# An antibody Fv against sulfur carrier protein ThiS

Our target is sulfur carrier protein ThiS, from Betaproteobacteria: MDISLNGQRVDVDAATLQDLLQQRGYEPGAAIACAINQQFVPRAQWAQRTLNDGDRIDVVSPITGG

Our starting Fv, numbered sequentially along each chain, is: VH: QVQLVQSGAEVKKPGASVKVSCKASGYTFGIYLYNWVRQAPRQGLEWMGMIVPVWDNTRYAQKFKDRVTMTRDTSTSTVYMELSSLRSEDTAVYYCAREEDKLDDELRDYWGQGTLVTVSS VL: DIVMTQTPLSLSVTPGQPASISCRSSESSLEIDDYFFPYWYLHKPGQPPQLLIVLDSKRASGVPDRFSGSGSGTDFTLKISRVEAEDVGVYYCMQYGEVSHTFGGGTKVEIK

Structure prediction before any mutation:
């Protein structure tokens, strides 16, 4: 499916937000925040939040700058 | 250790405003959702709204949207809830809460100790 | 805002017996999203609320396995397989939504 991740268009084969994050190398306890279509997604809901074609996904990682 | 510490009890007159603070410690402050919840005497829990500090994103319950403002101060790791045009029915204990954290298999949320706000004439 | 209706308003339970609490969400002309999942809380006077269940059925850390959640669509249930004295309090379901969050009215559980 075709989504936007931090402003970049990507074609992904992931069913949920958690699947996407794991494919992108994020640990389950990573210090990040996620939003889909400008709506915050709580950590406990990552495994249940299904991804839809055209979703705009933002991931903020304040400790990854380095 | 994760902690949410709220400001102390307040007594207000009708028509005034109150601003309750909630200071977070022991973790990365800005990447979590913070809820404000109140309980009036002999009533249930009532969600007032939320803020996500990293995006300064707020949502308010329709009942409160015209009287509530939620803000944050990233430098002090503090969220605030301000309720204006107070009425006697606003007498309640006000809680801040950080929703769910799933670190490995440790699933939990964190609540402040509560702040009693009394509105009396 | 979505309304969460809890039943019953109160339960008086013999120790060791099961308890069941129902929560129904109102979704007026709007459909329930695939990720609409209730949270369950226990609130005892003098303490902050305690998270019991997230995402319909997942127990929070430290919550005994006698607590379980289930449900789908608009109808959700919290079950306590064997009520103990420490389980006394008011139970709330809470809808965690995209736009707003809403608590149910509460169910008081007592030991008779």
């Amino acid at each position: 499916m075709d989504i936007s991740l931090n402003g970049q268009r990507v074609d992904v084969d992931a069913a949920t937000l958690q699947d996407l994050l794991q494919q992108r190398g994020y640990e389950p306890g990573a210090a990040i925040a996620c939003a889909i279509n400008q709506q915050f997604v709580p950590r406990a809901q990552w495994a249940q939040r299904t991804l839809n074609d055209g979703d705009r996904i933002d991931v903020v990682s304040p400790i990854t700058g380095g | 250790q994760v902690q949410l510490v709220q400001s102390g009890a307040e007594v207000k007159k009708p028509g005034a405003s109150v601003k309750v603070s909630c200071k977070a410690s022991g973790y990365t402050f800005g990447i979590y959702l913070y809820n404000w919840v109140r309980q009036a005497p002999r009533q249930g829990l009532e969600w007032m709204g939320m803020i996500v500090p990293v995006w300064d994103n707020t949502r308010y319950a329709q009942k409160f949207k015209d009287r509530v403002t939620m803000t944050r101060d990233t430098s002090t790791s503090t969220v605030y809830m301000e309720l204006s045009s107070l009425r006697s029915e606003d007498t309640a204990v006000y809680y801040c809460a950080r929703e769910e954290d799933k670190l490995d298999d440790e699933l939990r949320d964190y609540w402040g100790q509560g702040t009693l706000v009394t509105v009396s004439s | 805002d979505i309304v969460m209706t809890q039943t019953p308003l109160s339960l008086s339970v013999t120790p060791g017996q099961p308890a069941s609490i129902s929560c129904r969400s109102s979704e007026s002309s709007l459909e329930i999203d695939d990720y609409f999942f209730p949270y369950w809380y226990l609130h005892k006077p003098g303490q902050p609320p305690q998270l019991l269940i997230v995402l319909d059925s997942k127990r929070a850390s430290g919550v005994p396995d006698r607590f379980s959640g289930s449900g789908s669509g608009t109808d959700f249930t919290l079950k306590i397989s064997r009520v103990e004295a420490e389980d006394v309090g008011v139970y709330y379901c809470m809808q965690y939504g995209e736009v707003s969050h809403t608590f149910g009215g509460g169910t008081k559980v007592e030991i008779k």

Every structure and binding outcome here is computed, not measured.

## Heavy CDR-H2 and the light-chain loops

We begin with heavy W55→I/light Y35→S. The tryptophan, in CDR-H2, lies across target A33, C34, A35, F40 and V60, while the CDR-L1 tyrosine rests on target R49. In the prediction, the pair appears to compromise binding severely. No reliable pose emerges. Losing aromatic surface may be responsible, but we cannot divide the blame.

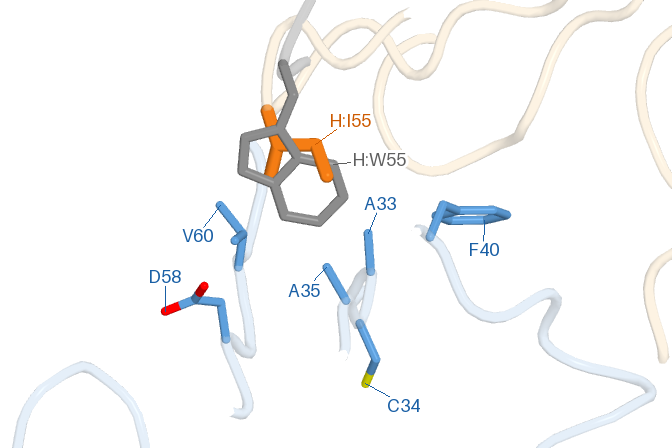
Heavy W55→I, with the old side chain gray, the new one orange, and target residues including A33, F40 and V60 blue. The close-ups each come from a single predicted structure, whose polar contacts are dashed; the text goes by what most predictions agree on, which may be fewer bonds.

Now take light Y35→H alone, changing the ring against target R49. This mutation is expected to weaken the complex. The model cannot place the variant with confidence; perhaps this template needs the larger ring beside the arginine.

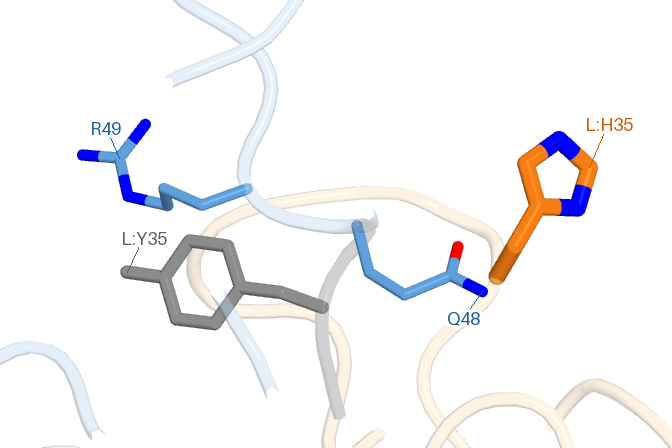
Light Y35→H, overlaid on the earlier pose beside target Q48 and R49.

Next comes light L55→D/Y96→L. The CDR-L2 leucine touches target Q45 and Q48, and the CDR-L3 tyrosine touches target P42 and Q45. Predicted binding is greatly diminished, with no dependable pose. Burying a charge or taking a ring away from the proline could each be costly.

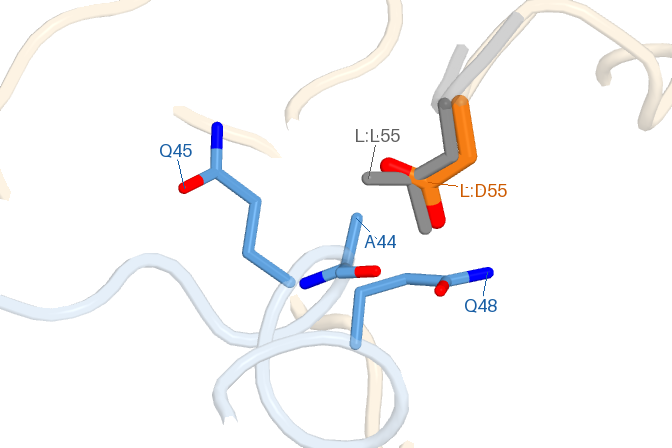
Light L55→D, overlaid on the earlier pose beside target A44, Q45 and Q48.

Heavy W55→N puts a small amide where tryptophan covers the target's strands and F40. What this does to modelled binding is reduce it sharply. The pose is unresolved, but a short polar group seems a poor match for so broad and nonpolar a patch.

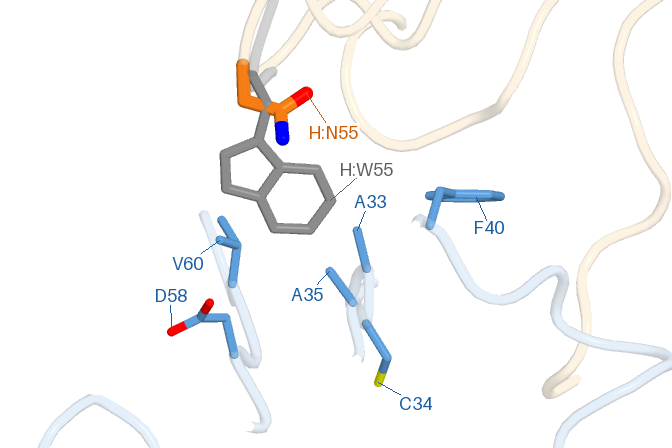
Heavy W55→N, overlaid on the earlier pose beside target A33, F40 and V60.

Light F37→Q replaces a CDR-L1 ring that only grazes target Q48. The computed verdict is strongly destabilizing for binding, with no trustworthy pose. So faint a contact does not explain the loss; the ring may support the loop itself. The starting design remains our template.

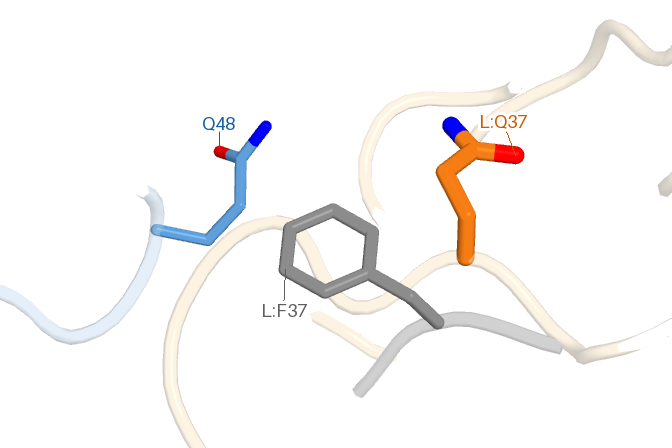
Light F37→Q, overlaid on the earlier pose beside target Q48.

## Around the target's Q39 to Q45 stretch

Consider heavy I31→V/light E98→M. The CDR-H1 isoleucine sits against target A31, I32, A33 and P62, and the CDR-L3 glutamate brushes target Q39. The pair appears to boost predicted binding, and becomes the template.

Heavy V31 keeps those neighbours and adds a backbone hydrogen bond to target R43, while light M98 settles on target P42 and Q45. Heavy L33 reaches target P42 and heavy E99 engages target R43, although heavy E100 loosens from target A44 and light Y39 loses its hydrogen bond to target Q45. Methionine plausibly suits the proline better than a carboxylate does, but either mutation could contribute.

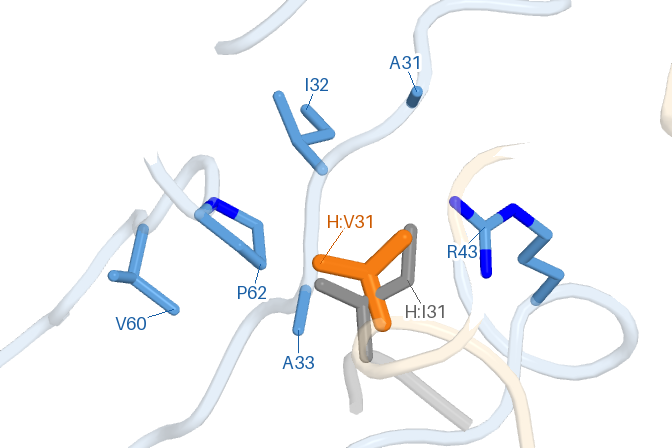
Heavy I31→V among target A31, I32, A33, R43 and P62.

Heavy N57→Y enlarges a CDR-H2 residue that scarcely reaches target F40. We expect this one to strengthen the complex, and it joins the template. The tyrosine lies against target Q39 and F40, probably covering surface that asparagine leaves open.

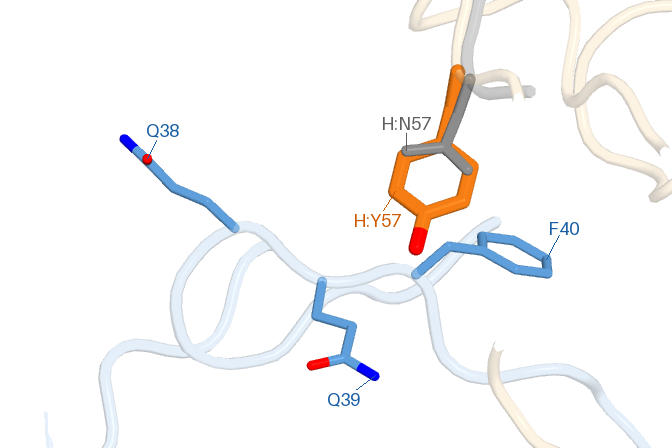
Heavy N57→Y beside target Q38, Q39 and F40.

Heavy Y57→P/E100→Y replaces that same ring, along with a CDR-H3 glutamate skimming target R43 and A44. Modelled binding is much diminished, and no convincing pose remains. Proline may distort CDR-H2, or the new tyrosine may crowd CDR-H3.

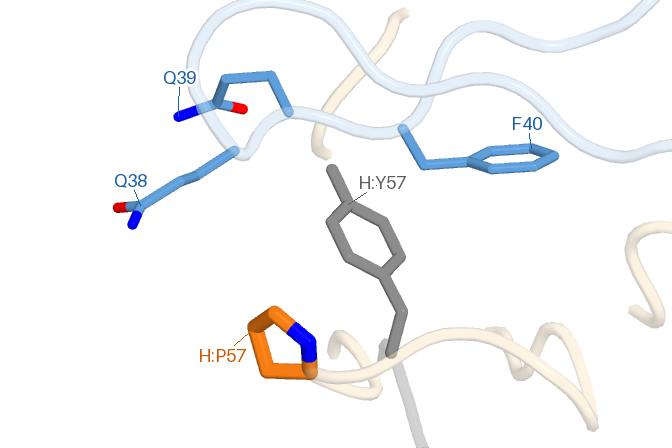
Heavy Y57→P beside target Q38, Q39 and F40.

In heavy V52→E/light L55→D/light Y96→N, the CDR-H2 valine touches target F40 and the leucine touches target A44. The tyrosine contacts target P42 and A44, with a backbone hydrogen bond to Q45. What the variant does to predicted binding is cut it drastically. We have no firm pose, but trading nonpolar packing for charged and polar groups likely carries a desolvation cost.

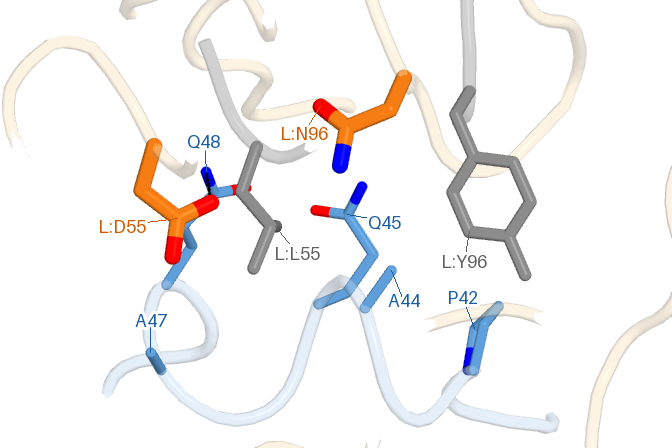
Light Y96→N/L55→D near target P42, A44, Q45 and Q48.

## The target's helical edge and strand face

We return to light Y35→H, where the tyrosine now rests on target Q48 and makes a backbone hydrogen bond to Q45. The computed verdict is neutral for binding, and the template stays. Histidine merely brushes target Q45. The same mutation is unfavorable in the starting design, so its cost seems to depend on the surrounding interface.

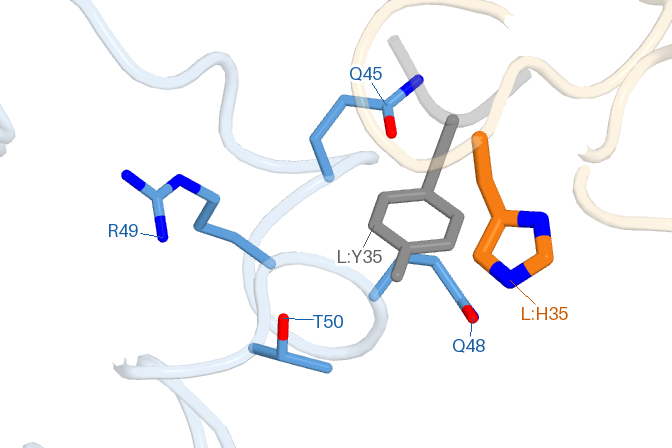
Light Y35→H near target Q45, Q48 and R49.

Heavy W55→I, now alone, changes the residue spanning target A33 to A35, F40 and V60. It appears to compromise predicted binding badly, leaving the pose uncertain. Hydrophobicity apparently is not enough: a branched aliphatic group lacks the broad, flat face of an indole.

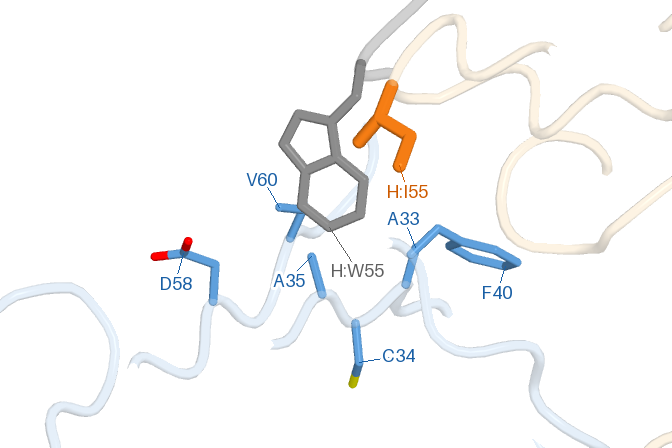
Heavy W55→I beside target A33, C34, A35, F40 and V60.

Heavy K102→Y swaps a CDR-H3 lysine lying against target R43. This is expected to leave the complex about as stable, so we keep lysine. Tyrosine contacts target A44 instead, heavy L103 reaches target P28, and light Y96 leans on target Q45. These gains may simply offset the lost contact.

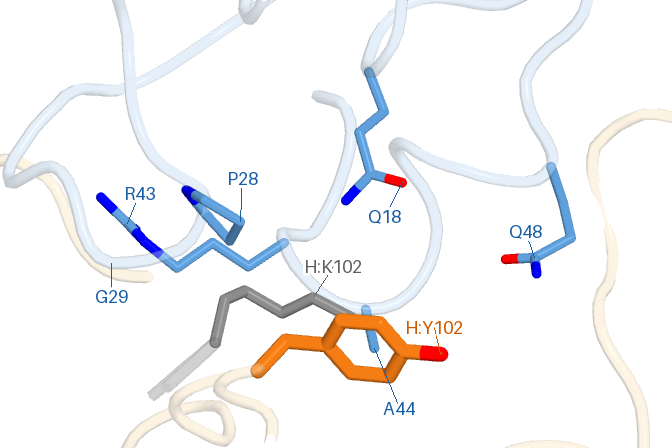
Heavy K102→Y near target P28, R43 and A44.

Heavy W55→H offers a different aromatic ring to the patch around target A33, F40 and V60. Computed binding is sharply diminished, without a reliable pose. Histidine is probably too small and polar. Taken with isoleucine and asparagine, it suggests a need for both size and nonpolar surface.

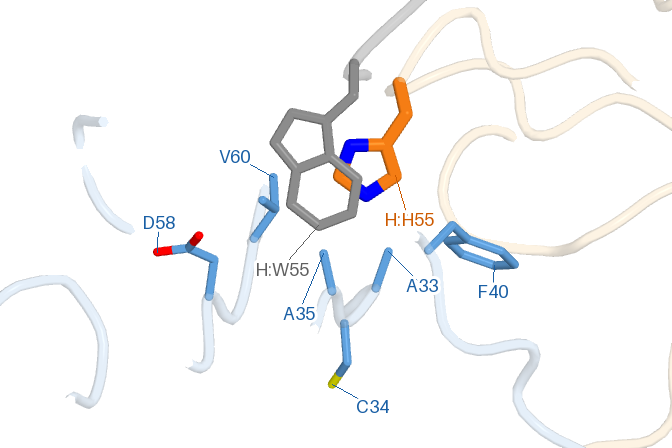
Heavy W55→H beside target A33, C34, A35, F40 and V60.

Now take heavy V31→I/heavy K102→I/light Y35→P. The valine occupies the patch around target A31 and P62, the lysine touches target R43, and the tyrosine meets target Q45 and Q48. What this does to predicted binding is essentially nothing, and the template stands.

Heavy I31 keeps valine's contacts, heavy I102 touches target P28, R43 and W46, and light P35 makes no lasting contact. Light F37 gains target Q45, but heavy L33 and light M98 lose target P42, and light Y96 loses target A44. Gains and losses may cancel.

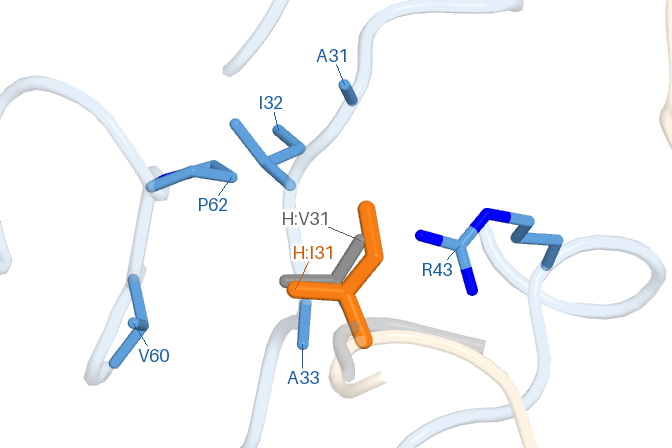
Heavy V31→I among target A31, I32, A33, R43 and P62.

## The target's Q38 to P42 loop and its surroundings

In light Y39→L/M98→I, the CDR-L1 tyrosine just reaches target A44, while the methionine lies along target P42, Q45 and R49. The predicted verdict is destabilizing for binding. Leucine holds no stable contact, and isoleucine touches target Q39 instead. A branched side chain may lack methionine's reach, though the two mutations are not separated.

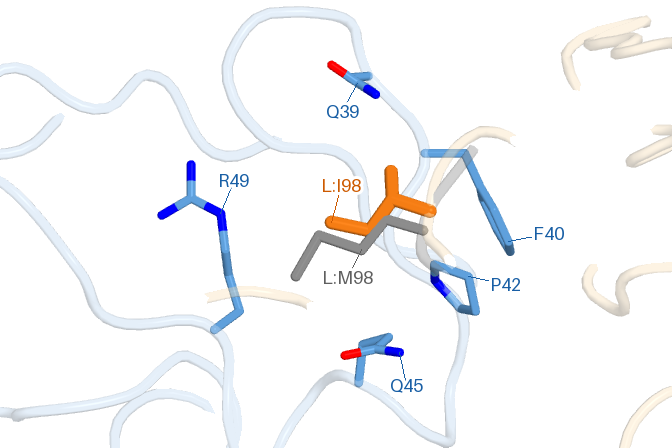
Light M98→I near target Q39, P42, Q45 and R49.

Heavy Y57→H/light Y35→H/light Y39→R replaces three tyrosines. The first rests on target Q39 and F40, the second meets target Q45 and Q48, and the third grazes target A44. The combination appears to boost modelled binding, and becomes the template.

All three new residues touch the target only lightly, so their own contacts do not explain the gain. Elsewhere, heavy R59 hydrogen-bonds to target Q39 and heavy K102 reaches target G29. Heavy D101 gains a backbone hydrogen bond to target R43 as heavy V31 loses one. The benefit may come from neighbouring residues settling differently.

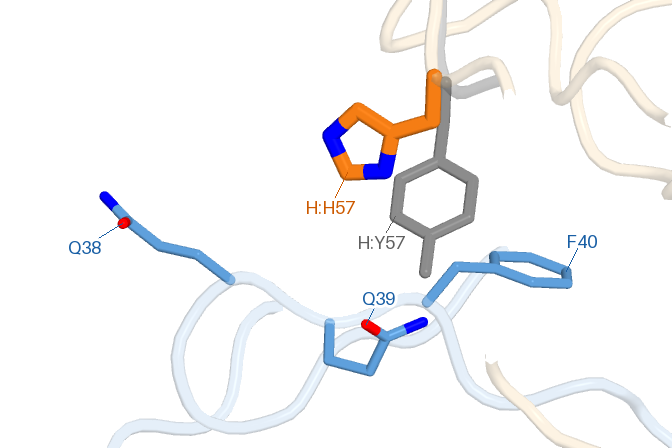
Heavy Y57→H beside target Q38, Q39 and F40.

Heavy W55→I/light M98→E changes the tryptophan on the target's strands and the methionine now against target Q39, V41 and P42. The pair is expected to weaken the complex greatly. Isoleucine retains only target V60. Glutamate touches target V41 and forms a salt bridge with target R49, which light H35 also reaches. Heavy V31 loses target A33, and heavy D101 loses its bond to target R43. The salt bridge apparently cannot repay the missing packing.

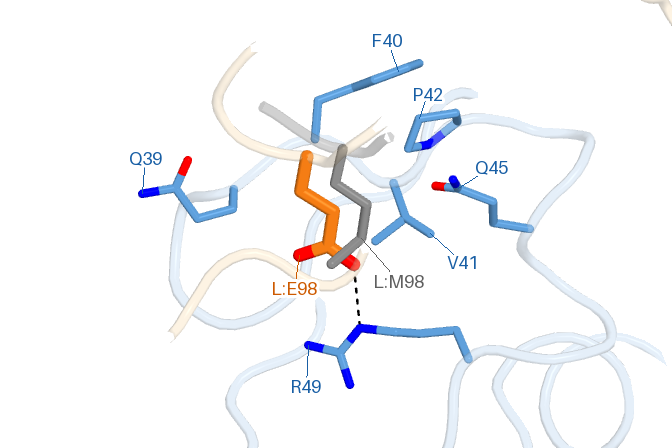
Light M98→E near target Q39, V41, P42 and R49.

In heavy F29→D/V31→I/H57→N, the CDR-H1 phenylalanine has no consistent target contact. The valine touches target A31 to A33 and P62, and the histidine brushes target Q38 and F40. Predicted binding is greatly diminished, and the pose shifts.

Heavy D29 grazes target P62, heavy I31 keeps only target A33 and P62, and heavy N57 hydrogen-bonds to the backbone of target Q38. Heavy D101 gains contacts with target F40 and R43, while heavy Y32, L33 and R59 lose target R43, P42 and Q39, respectively. The phenylalanine may brace its loop from within, but this variant cannot establish that.

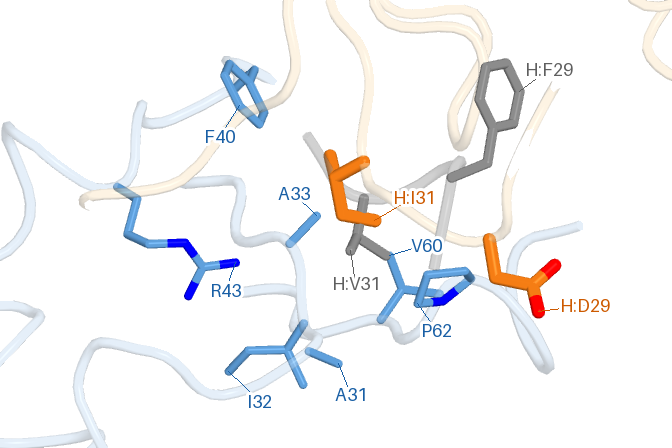
Heavy V31→I/F29→D near target A31, I32, A33 and P62.

## The whole interface

The best design carries heavy I31→V/N57→H and light Y35→H/Y39→R/E98→M. Its interface is confidently modelled, and its predicted binding is far better than that of the starting Fv.

Its sequence is: VH: QVQLVQSGAEVKKPGASVKVSCKASGYTFGVYLYNWVRQAPRQGLEWMGMIVPVWDHTRYAQKFKDRVTMTRDTSTSTVYMELSSLRSEDTAVYYCAREEDKLDDELRDYWGQGTLVTVSS VL: DIVMTQTPLSLSVTPGQPASISCRSSESSLEIDDHFFPRWYLHKPGQPPQLLIVLDSKRASGVPDRFSGSGSGTDFTLKISRVEAEDVGVYYCMQYGMVSHTFGGGTKVEIK

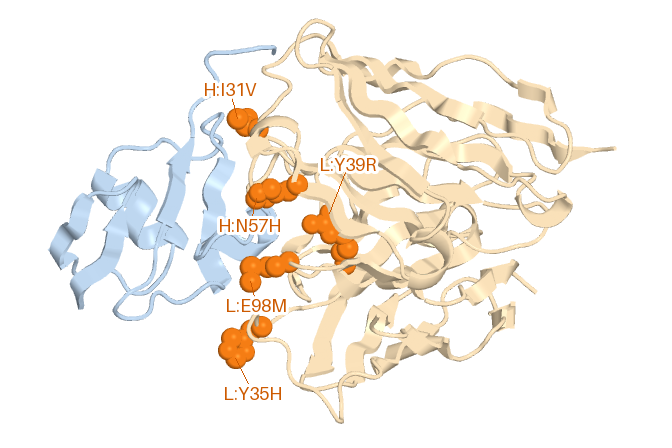
The final complex, with the target pale blue, the binder pale orange, and side chains that differ from the start as orange spheres.

So what does ThiS want from a binder? Most clearly, the predictions favor tryptophan at heavy 55, covering the target's strands and F40, with nonpolar heavy L33, V52 and V54 nearby. They favor a compact aliphatic residue at heavy 31, and tyrosine at light 96 with methionine at light 98 around target P42, though that evidence comes from combined mutations.

In the favored model, polar contacts surround this packing: heavy E99 forms a salt bridge with target R43, and heavy R59 hydrogen-bonds to target Q39. Heavy 57 does well with a ring, either tyrosine or, alongside light H35 and R39, histidine. Heavy 102 tolerates change, as does light 35 in the later templates.

The predictions argue against shrinking heavy W55, against combinations that put acids at packing positions such as heavy 52 and light 55, and against assuming that a ring like light F37 is dispensable because it hardly meets the target.